Client: The target is an NAD(P)H-hydrate dehydratase from Actinomycetota.

Target sequence: MGMRTRLLAPIAPTSHKYLRGRVGIIAGSDKYPGAAVLCVGGARRGGAGYIKFFDTYSFDSNLFSNTPSRATNLVLQRYPDVVALRKFSSTDCDAIVVGSGSPKIRSIPFAPFTVLDSSAMKRASKVSKNSIIIMTPHEGEARELGFDTSDREECARKMAQEFSAYVVLKGAKTIIAARSGLLHVDKNGSSDLSTAGTGDILAGLIGSMLASWQPDSDEQIIEVIAYAVKAHGLAGKLAATQGLPVVATDILDALPKIFLKN

Starting nanobody, numbered sequentially: EVQLQESGGGLVQAGGSLRLSCAASGRISSINRMGWFRQAPGKEREFVAEIKWGGSRTYYADSVKGRFTISRDNAKNTVYLQMNSLKPEDTAVYYCAAQKWFVWDFGYWGQGTQVTVSS

Predicted complex (target, then binder):
């Protein structure tokens, strides 16, 4: 009989919450605050025991220093157990996700893993050389960065080499390329994953899983990323069985069911 | 598939030391973390210490910090628990456990080894 497996944040004795890793999220803006909610929602499903949401005003001009950002308010309304931070002198995170909707970011704090999504990918040169970079472009974003997407595997390899990063080139078949040249193709995607916000969920999920599993080698890092991509794709397929068009929040609801067995 | 064998338990006076060993065999490559748990009679099993299989990161329960040290020998596929400054409340059956990649629960357990600390 198979053992039931749970990837959700544990109901922990005090000693256990520090064992599951810490993920920091910088996402959303006053214009696009929902991206923050979706990115945090994805991170909540990747197993990290501690999720820090960094107020975007702390990483941009200090226009509203005494008031939480709109994104922070929405995150806390949906997820009151998330730790929201307004001031930041250093990160104590195993991974940081810089997600979509983010305003101008003057600097990216250090973490062993840095996930860059959306416009944050233009900031890859600002990431510490001691951090492992994961980039999550879709084809349009890869083209905006100057890459030819006609051969998607070669595109991902060239991006990985150019940025010294792991590249998750999103699509119906998502390509995961290591800076070493190692490559994985995920076949669990569908057209249901092209709706707005599903990429934000994936970015959060990847960051959380990297924080919680703390892989050490190219092969392990690709396996963790591939696991996240596969879970996201399977969650989309499960959500699609409802018979209605899939929206991003349906992916969040489906993710726990993908991780449970028997 | 993964098999765990503890050794090193026994009787010791308060203030003394013991070193527990856990030899792992089988599909070692599937292991992400190894750890020690303990269970005193009539009490729930509690976490003691764990170590990341592929690195040096360790975690300890507050009740043992500064007294217990977890370590590993990669060549022998063995994890150790050095227990110093033992107290009567450390008396328990000590279990070695392993966590598989992508499985949150510790799914592989040894048979346990008795540690008894006399006053």
């Amino acid at each position: 009989m198979g053992m039931r497996t749970r990837l959700l944040a544990p109901i922990a004795p005090t000693s256990h919450k520090y064992l599951r890793g810490r993920v920091g999220i910088i996402a959303g803006s006053d214009k696009y605050p929902g991206a923050a909610v979706l990115c945090v929602g994805g991170a909540r499903r990747g197993g990290a025991g501690y999720i820090k949401f960094f107020d975007t005003y702390s990483f941009d001009s200090n226009l509203f220093s005494n008031t939480p950002s709109r994104a922070t308010n929405l995150v806390l309304q949906r997820y009151p157990d998330v730790v929201a931070l307004r001031k930041f002198s250093s990160t104590d995170c195993d991974a940081i996700v810089v997600g979509s909707g983010s305003p101008k970011i003057r600097s990216i704090p250090f973490a062993p893993f840095t996930v860059l999504d959306s416009s944050a990918m233009k900031r890859a040169s600002k990431v510490s050389k001691n951090s492992i970079i994961i980039m999550t472009p879709h084809e349009g974003e890869a083209r905006e960065l100057g890459f030819d997407t006609s051969d998607r595997e070669e595109c991902a390899r060239k991006m990985a080499q150019e940025f010294s990063a792991y590249v998750v080139l999103k699509g119906a078949k998502t390509i995961i390329a290591a800076r070493s040249g190692l490559l994985h193709v995920d076949k669990n995607g569908s057209s249901d994953l092209s709706t707005a916000g599903t990429g934000d969920i994936l970015a959060g999920l990847i960051g959380s899983m990297l924080a919680s599993w703390q892989p050490d080698s190219d092969e392990q890092i690709i396996e963790v990323i591939a696991y996240a991509v596969k879970a996201h794709g399977l969650a989309g397929k499960l959500a699609a069985t409802q018979g209605l068009p899939v929206v991003a929040t349906d992916i969040l609801d489906a993710l726990p069911k993908i991780f449970l067995k028997n | 598939e993964v098999q765990l064998q503890e050794s090193g338990g026994g009787l010791v006076q308060a203030g003394g030391s013991l070193r527990l060993s856990c030899a792992a065999s089988g599909r070692i490559s599937s292991i992400n973390r190894m750890g020690w748990f303990r269970q005193a009679p009539g009490k729930e099993r509690e976490f003691v210490a764990e170590i990341k299989w592929g690195g040096s990161r360790t975690y300890y329960a507050d009740s043992v910090k500064g007294r217990f040290t977890i370590s590993r020998d990669n060549a022998k596929n063995t994890v150790y628990l050095q227990m110093n400054s033992l107290k009567p409340e450390d008396t328990a059956v000590y279990y070695c456990a392993a966590q598989k990649w992508f499985v949150w629960d510790f799914g592989y357990w040894g048979q346990g080894t008795q540690v008894t600390v006399s006053s």

Consultant: Every structure and binding outcome here is a computed prediction, with no measurement behind it.

Client: What does R57M+W104L do?

Consultant: It is predicted to bind much more weakly. In the parent sequence, CDR2's R57 forms a salt bridge with target D94, while CDR3's W104 rests against target L7, R20, G47, S212 and W213. The design has no reliable pose. Losing the charge, the large ring or both could be responsible.

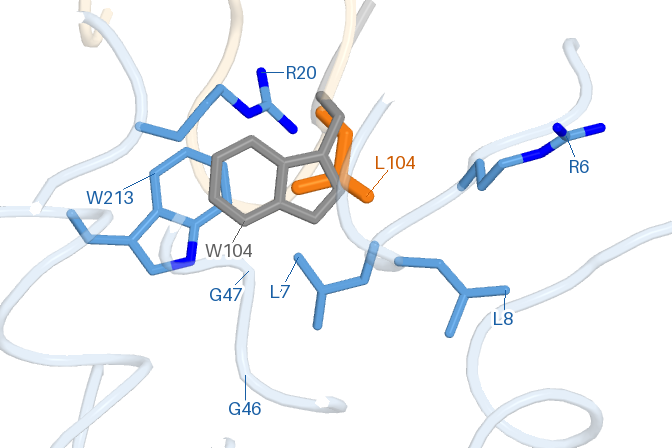
W104L laid onto the earlier pose near target L7, R20, G47 and W213, with the old side chain gray, the new one orange and target residues blue. Here and below, any dashes link polar atoms that lie close in one sampled model; the text goes by what most predictions agree on, which may be fewer bonds.

Client: What about W101I+V103W in CDR3?

Consultant: The pair is predicted to diminish binding. W101 covers target W213, P215 and Q220, whereas isoleucine reaches only Q220. The new W103 meets target R6, but binder K52 loses its salt bridge to target D216. New hydrogen bonds elsewhere apparently fail to compensate, and the starting nanobody remains the parent sequence.

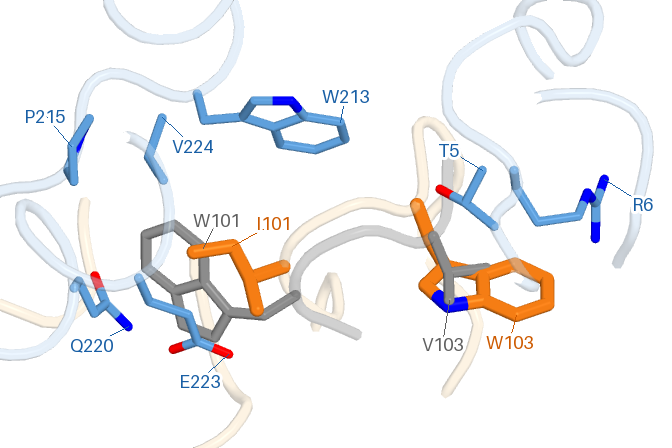
W101I+V103W with target R6, W213, P215 and Q220.

Client: And N32F+R33F+Y59L+F102L?

Consultant: This design is predicted to bind more tightly and becomes the parent sequence. In CDR1, F32 adds target Q220 to the W213 contact, and F33 trades a hydrogen bond to target S212's backbone for packing against R20 and W213. L59 in CDR2 moves from target L19 to Y18 and R20. L102 in CDR3 keeps target W213, E223 and Y227 but releases V224. As the pose shifts, binder E50 and Q99 gain a salt bridge and a hydrogen bond, respectively, to target R20. This design alone cannot apportion the credit.

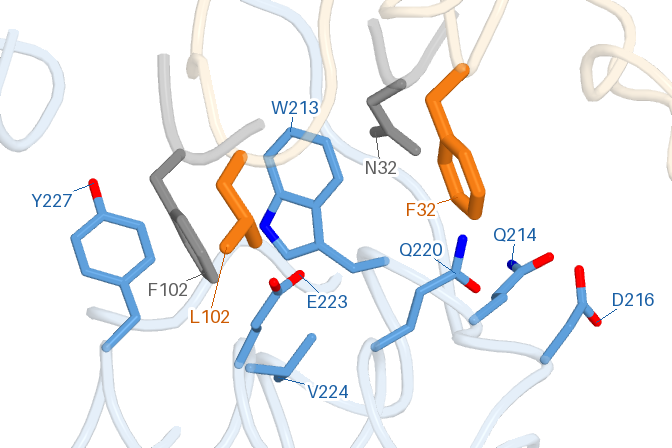
F102L and N32F with target W213, Q220, E223 and Y227.

Client: How does R57K fare?

Consultant: Predicted binding is essentially unchanged, so the parent sequence stays. Lysine preserves the salt bridge to target D94 and the packing against Q214, adding a hydrogen bond to the latter. Either long, positive side chain seems to serve.

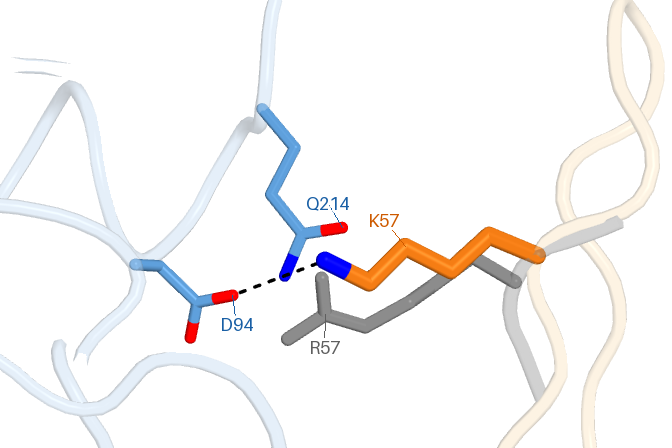
R57K beside target D94 and Q214.

Client: What happens with Q99E?

Consultant: It is predicted to diminish binding sharply. Q99 in CDR3 hydrogen-bonds to target R20 and lies against W213; with glutamate, no dependable pose emerges. An acid might seem a good partner for arginine, but binder E50 already pairs with R20, and a second negative charge may be costly to bury there.

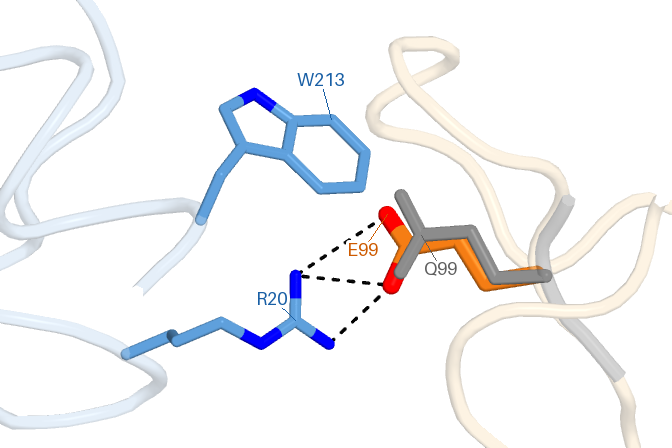
Q99E near target R20 and W213.

Client: And L102I+D105T?

Consultant: Much weaker binding is predicted. L102 sits against the target's helical W213, E223 and Y227, while D105, also in CDR3, only grazes target K17. The new pose is too uncertain to interpret. Both replacements branch close to the backbone and might strain the loop, though their effects cannot be separated.

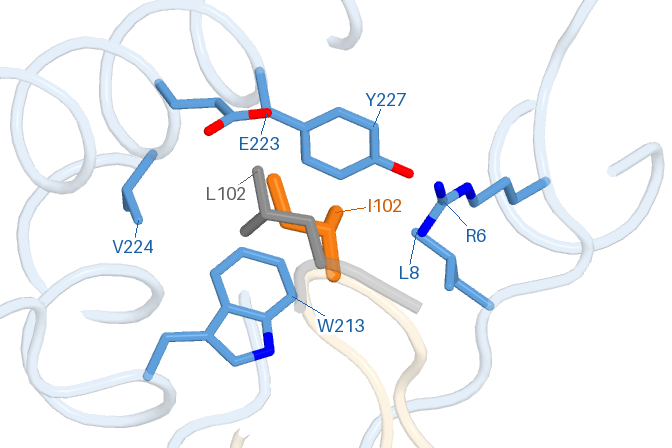
L102I with target W213, E223, V224 and Y227.

Client: What does F106L do?

Consultant: The design is predicted to bind more weakly. F106 in CDR3 only brushes target R20, and leucine only brushes Y18, so direct contacts explain little. The pose moves, however, and framework F37 loses target H16. The ring may help support the binder's own shape.

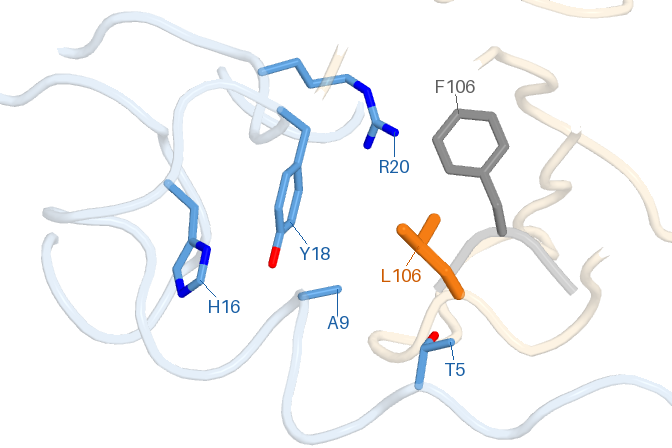
F106L near target H16, Y18 and R20.

Client: How about F32L+L59E?

Consultant: Together they are predicted to diminish binding greatly. L32 retains target W213 but loses Q220. E59 exchanges packing against target Y18 and R20 for a salt bridge to R22, and in the shifted pose binder R57 parts from target D94. A new charge pair evidently need not pay for the contacts it displaces.

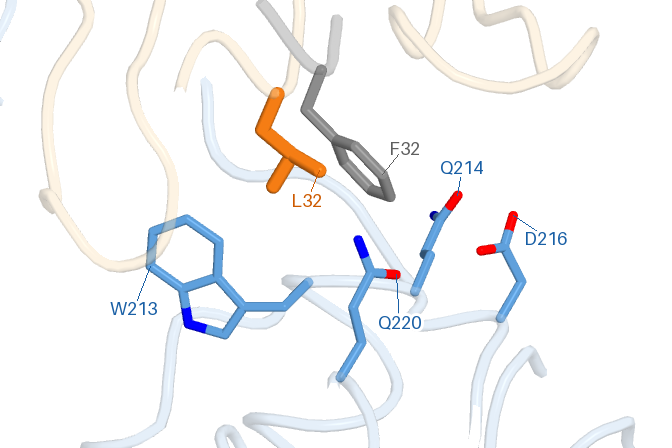
F32L with target W213 and Q220.

Client: What if F33R restores the starting arginine?

Consultant: That is predicted to diminish binding. The ring's packing against target R20 and W213 gives way to a hydrogen bond with L19's backbone. Binder Q99 also loses its hydrogen bond to R20. A positive side chain probably makes a poor neighbor for this target arginine.

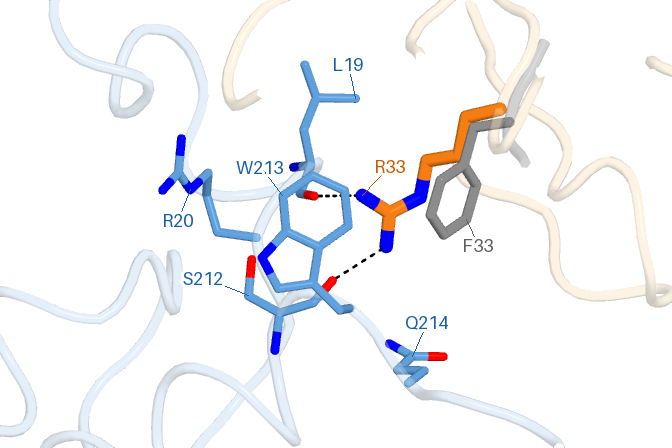
F33R among target L19, R20 and W213.

Client: And the reversion L102F?

Consultant: It is predicted to bind far more weakly. Phenylalanine adds target V224 to leucine's partners, but the pose shifts: binder F32 loses target Q220, F37 loses H16, and L59 loses R20. The larger ring appears to gain locally at the expense of the overall fit.

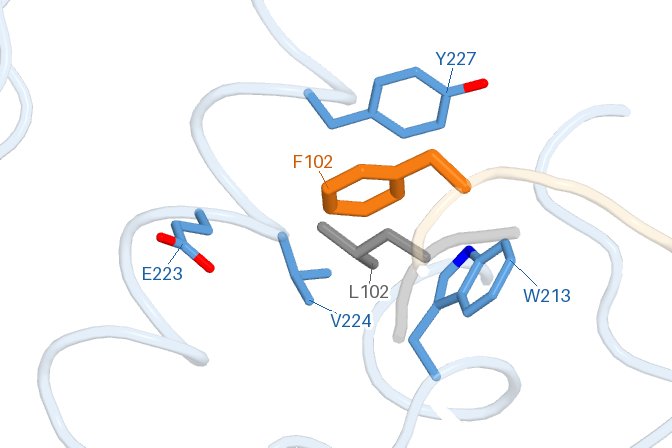
L102F against target W213, E223, V224 and Y227.

Client: What comes of F33L+E50R+L102M+D105V?

Consultant: This combination is predicted to bind more weakly. L33 gives up target R20 and W213 and scarcely reaches L19. R50 in CDR2 replaces the salt bridge to target R20 with a hydrogen bond to Y18's backbone. M102 swaps target E223 for V224, and V105 skims A9 and P10. Reversing the charge beside R20 is a plausible cause, but it is not isolated.

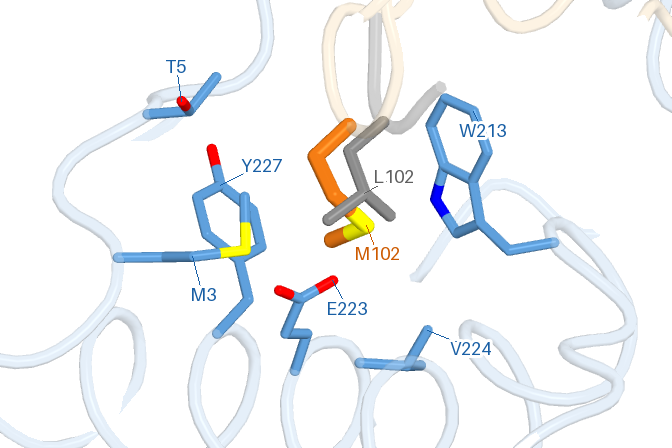
L102M with target W213, E223, V224 and Y227.

Client: What about D105G alone?

Consultant: It is predicted to boost binding, and it enters the parent sequence. Aspartate hardly touches target K17 and glycine has no lasting target contact, so contacts do not explain the gain. The pose shifts, perhaps because glycine lets CDR3 bend more comfortably.

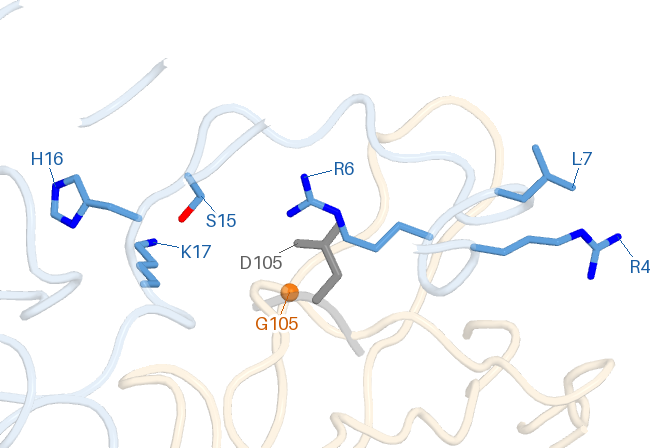
D105G near target S15, H16 and K17.

Client: And F32N+G107N?

Consultant: Tighter binding is predicted, and both mutations carry forward. N32 replaces packing against target W213 and Q220 with a hydrogen bond to W213's backbone. Position 107 in CDR3 goes from grazing target R6 to having no consistent partner. In the adjusted pose, binder V103's backbone also hydrogen-bonds to W213, and F33 moves from W213 to Q214, though K52's salt bridge to target D216 is lost. The new hydrogen bonds may help, but neither mutation can be credited alone.

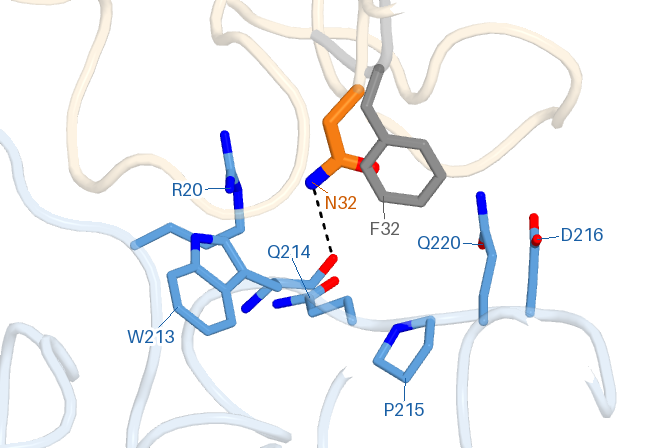
F32N beside target W213, Q214 and Q220.

Client: How does L59F fare?

Consultant: The mutation is predicted to boost binding and is kept. Leucine touches target Y18 in the parent sequence, whereas phenylalanine lies against R20 and Q214. Its flat ring plausibly suits those long side chains, linking two target loops.

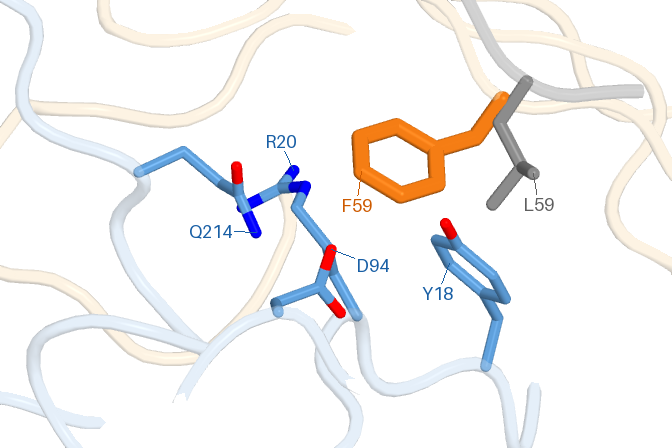
L59F with target Y18, R20 and Q214.

Client: Which design comes out best overall?

Consultant: This last one, which is predicted to bind far more tightly than the start, with a confidently modelled interface. It carries R33F+Y59F+F102L+D105G+G107N, and position 32 is back to asparagine.

Final sequence: EVQLQESGGGLVQAGGSLRLSCAASGRISSINFMGWFRQAPGKEREFVAEIKWGGSRTFYADSVKGRFTISRDNAKNTVYLQMNSLKPEDTAVYYCAAQKWLVWGFNYWGQGTQVTVSS

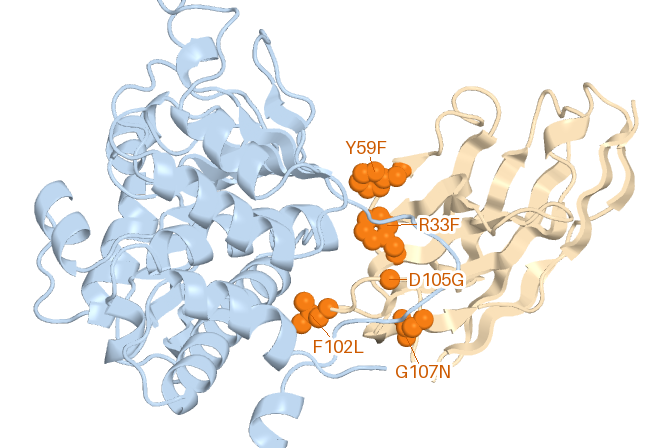
The whole final complex, with the target pale blue, the binder pale orange and side chains that differ from the start as orange spheres.

Client: So what does this target want from a binder?

Consultant: The predictions favor hydrophobic CDR3 side chains around target W213: tryptophans at binder 101 and 104, and leucine at 102 against Y227. The tryptophans are replaced only alongside other mutations, so their individual value is less certain.

At target R20, the favored arrangement is phenylalanines at binder 33 and 59, an acid at 50 and neutral glutamine at 99. Binder F37, F47 and F106 cover target Y18, and a positive side chain at 57 pairs with target D94. Glycine suits binder 105, and N32 offers a hydrogen bond to the target backbone.

The predictions argue against arginine at binder 33, glutamate at 99, phenylalanine at 102 and leucine at 106, and more generally against gaining one contact by unseating several others.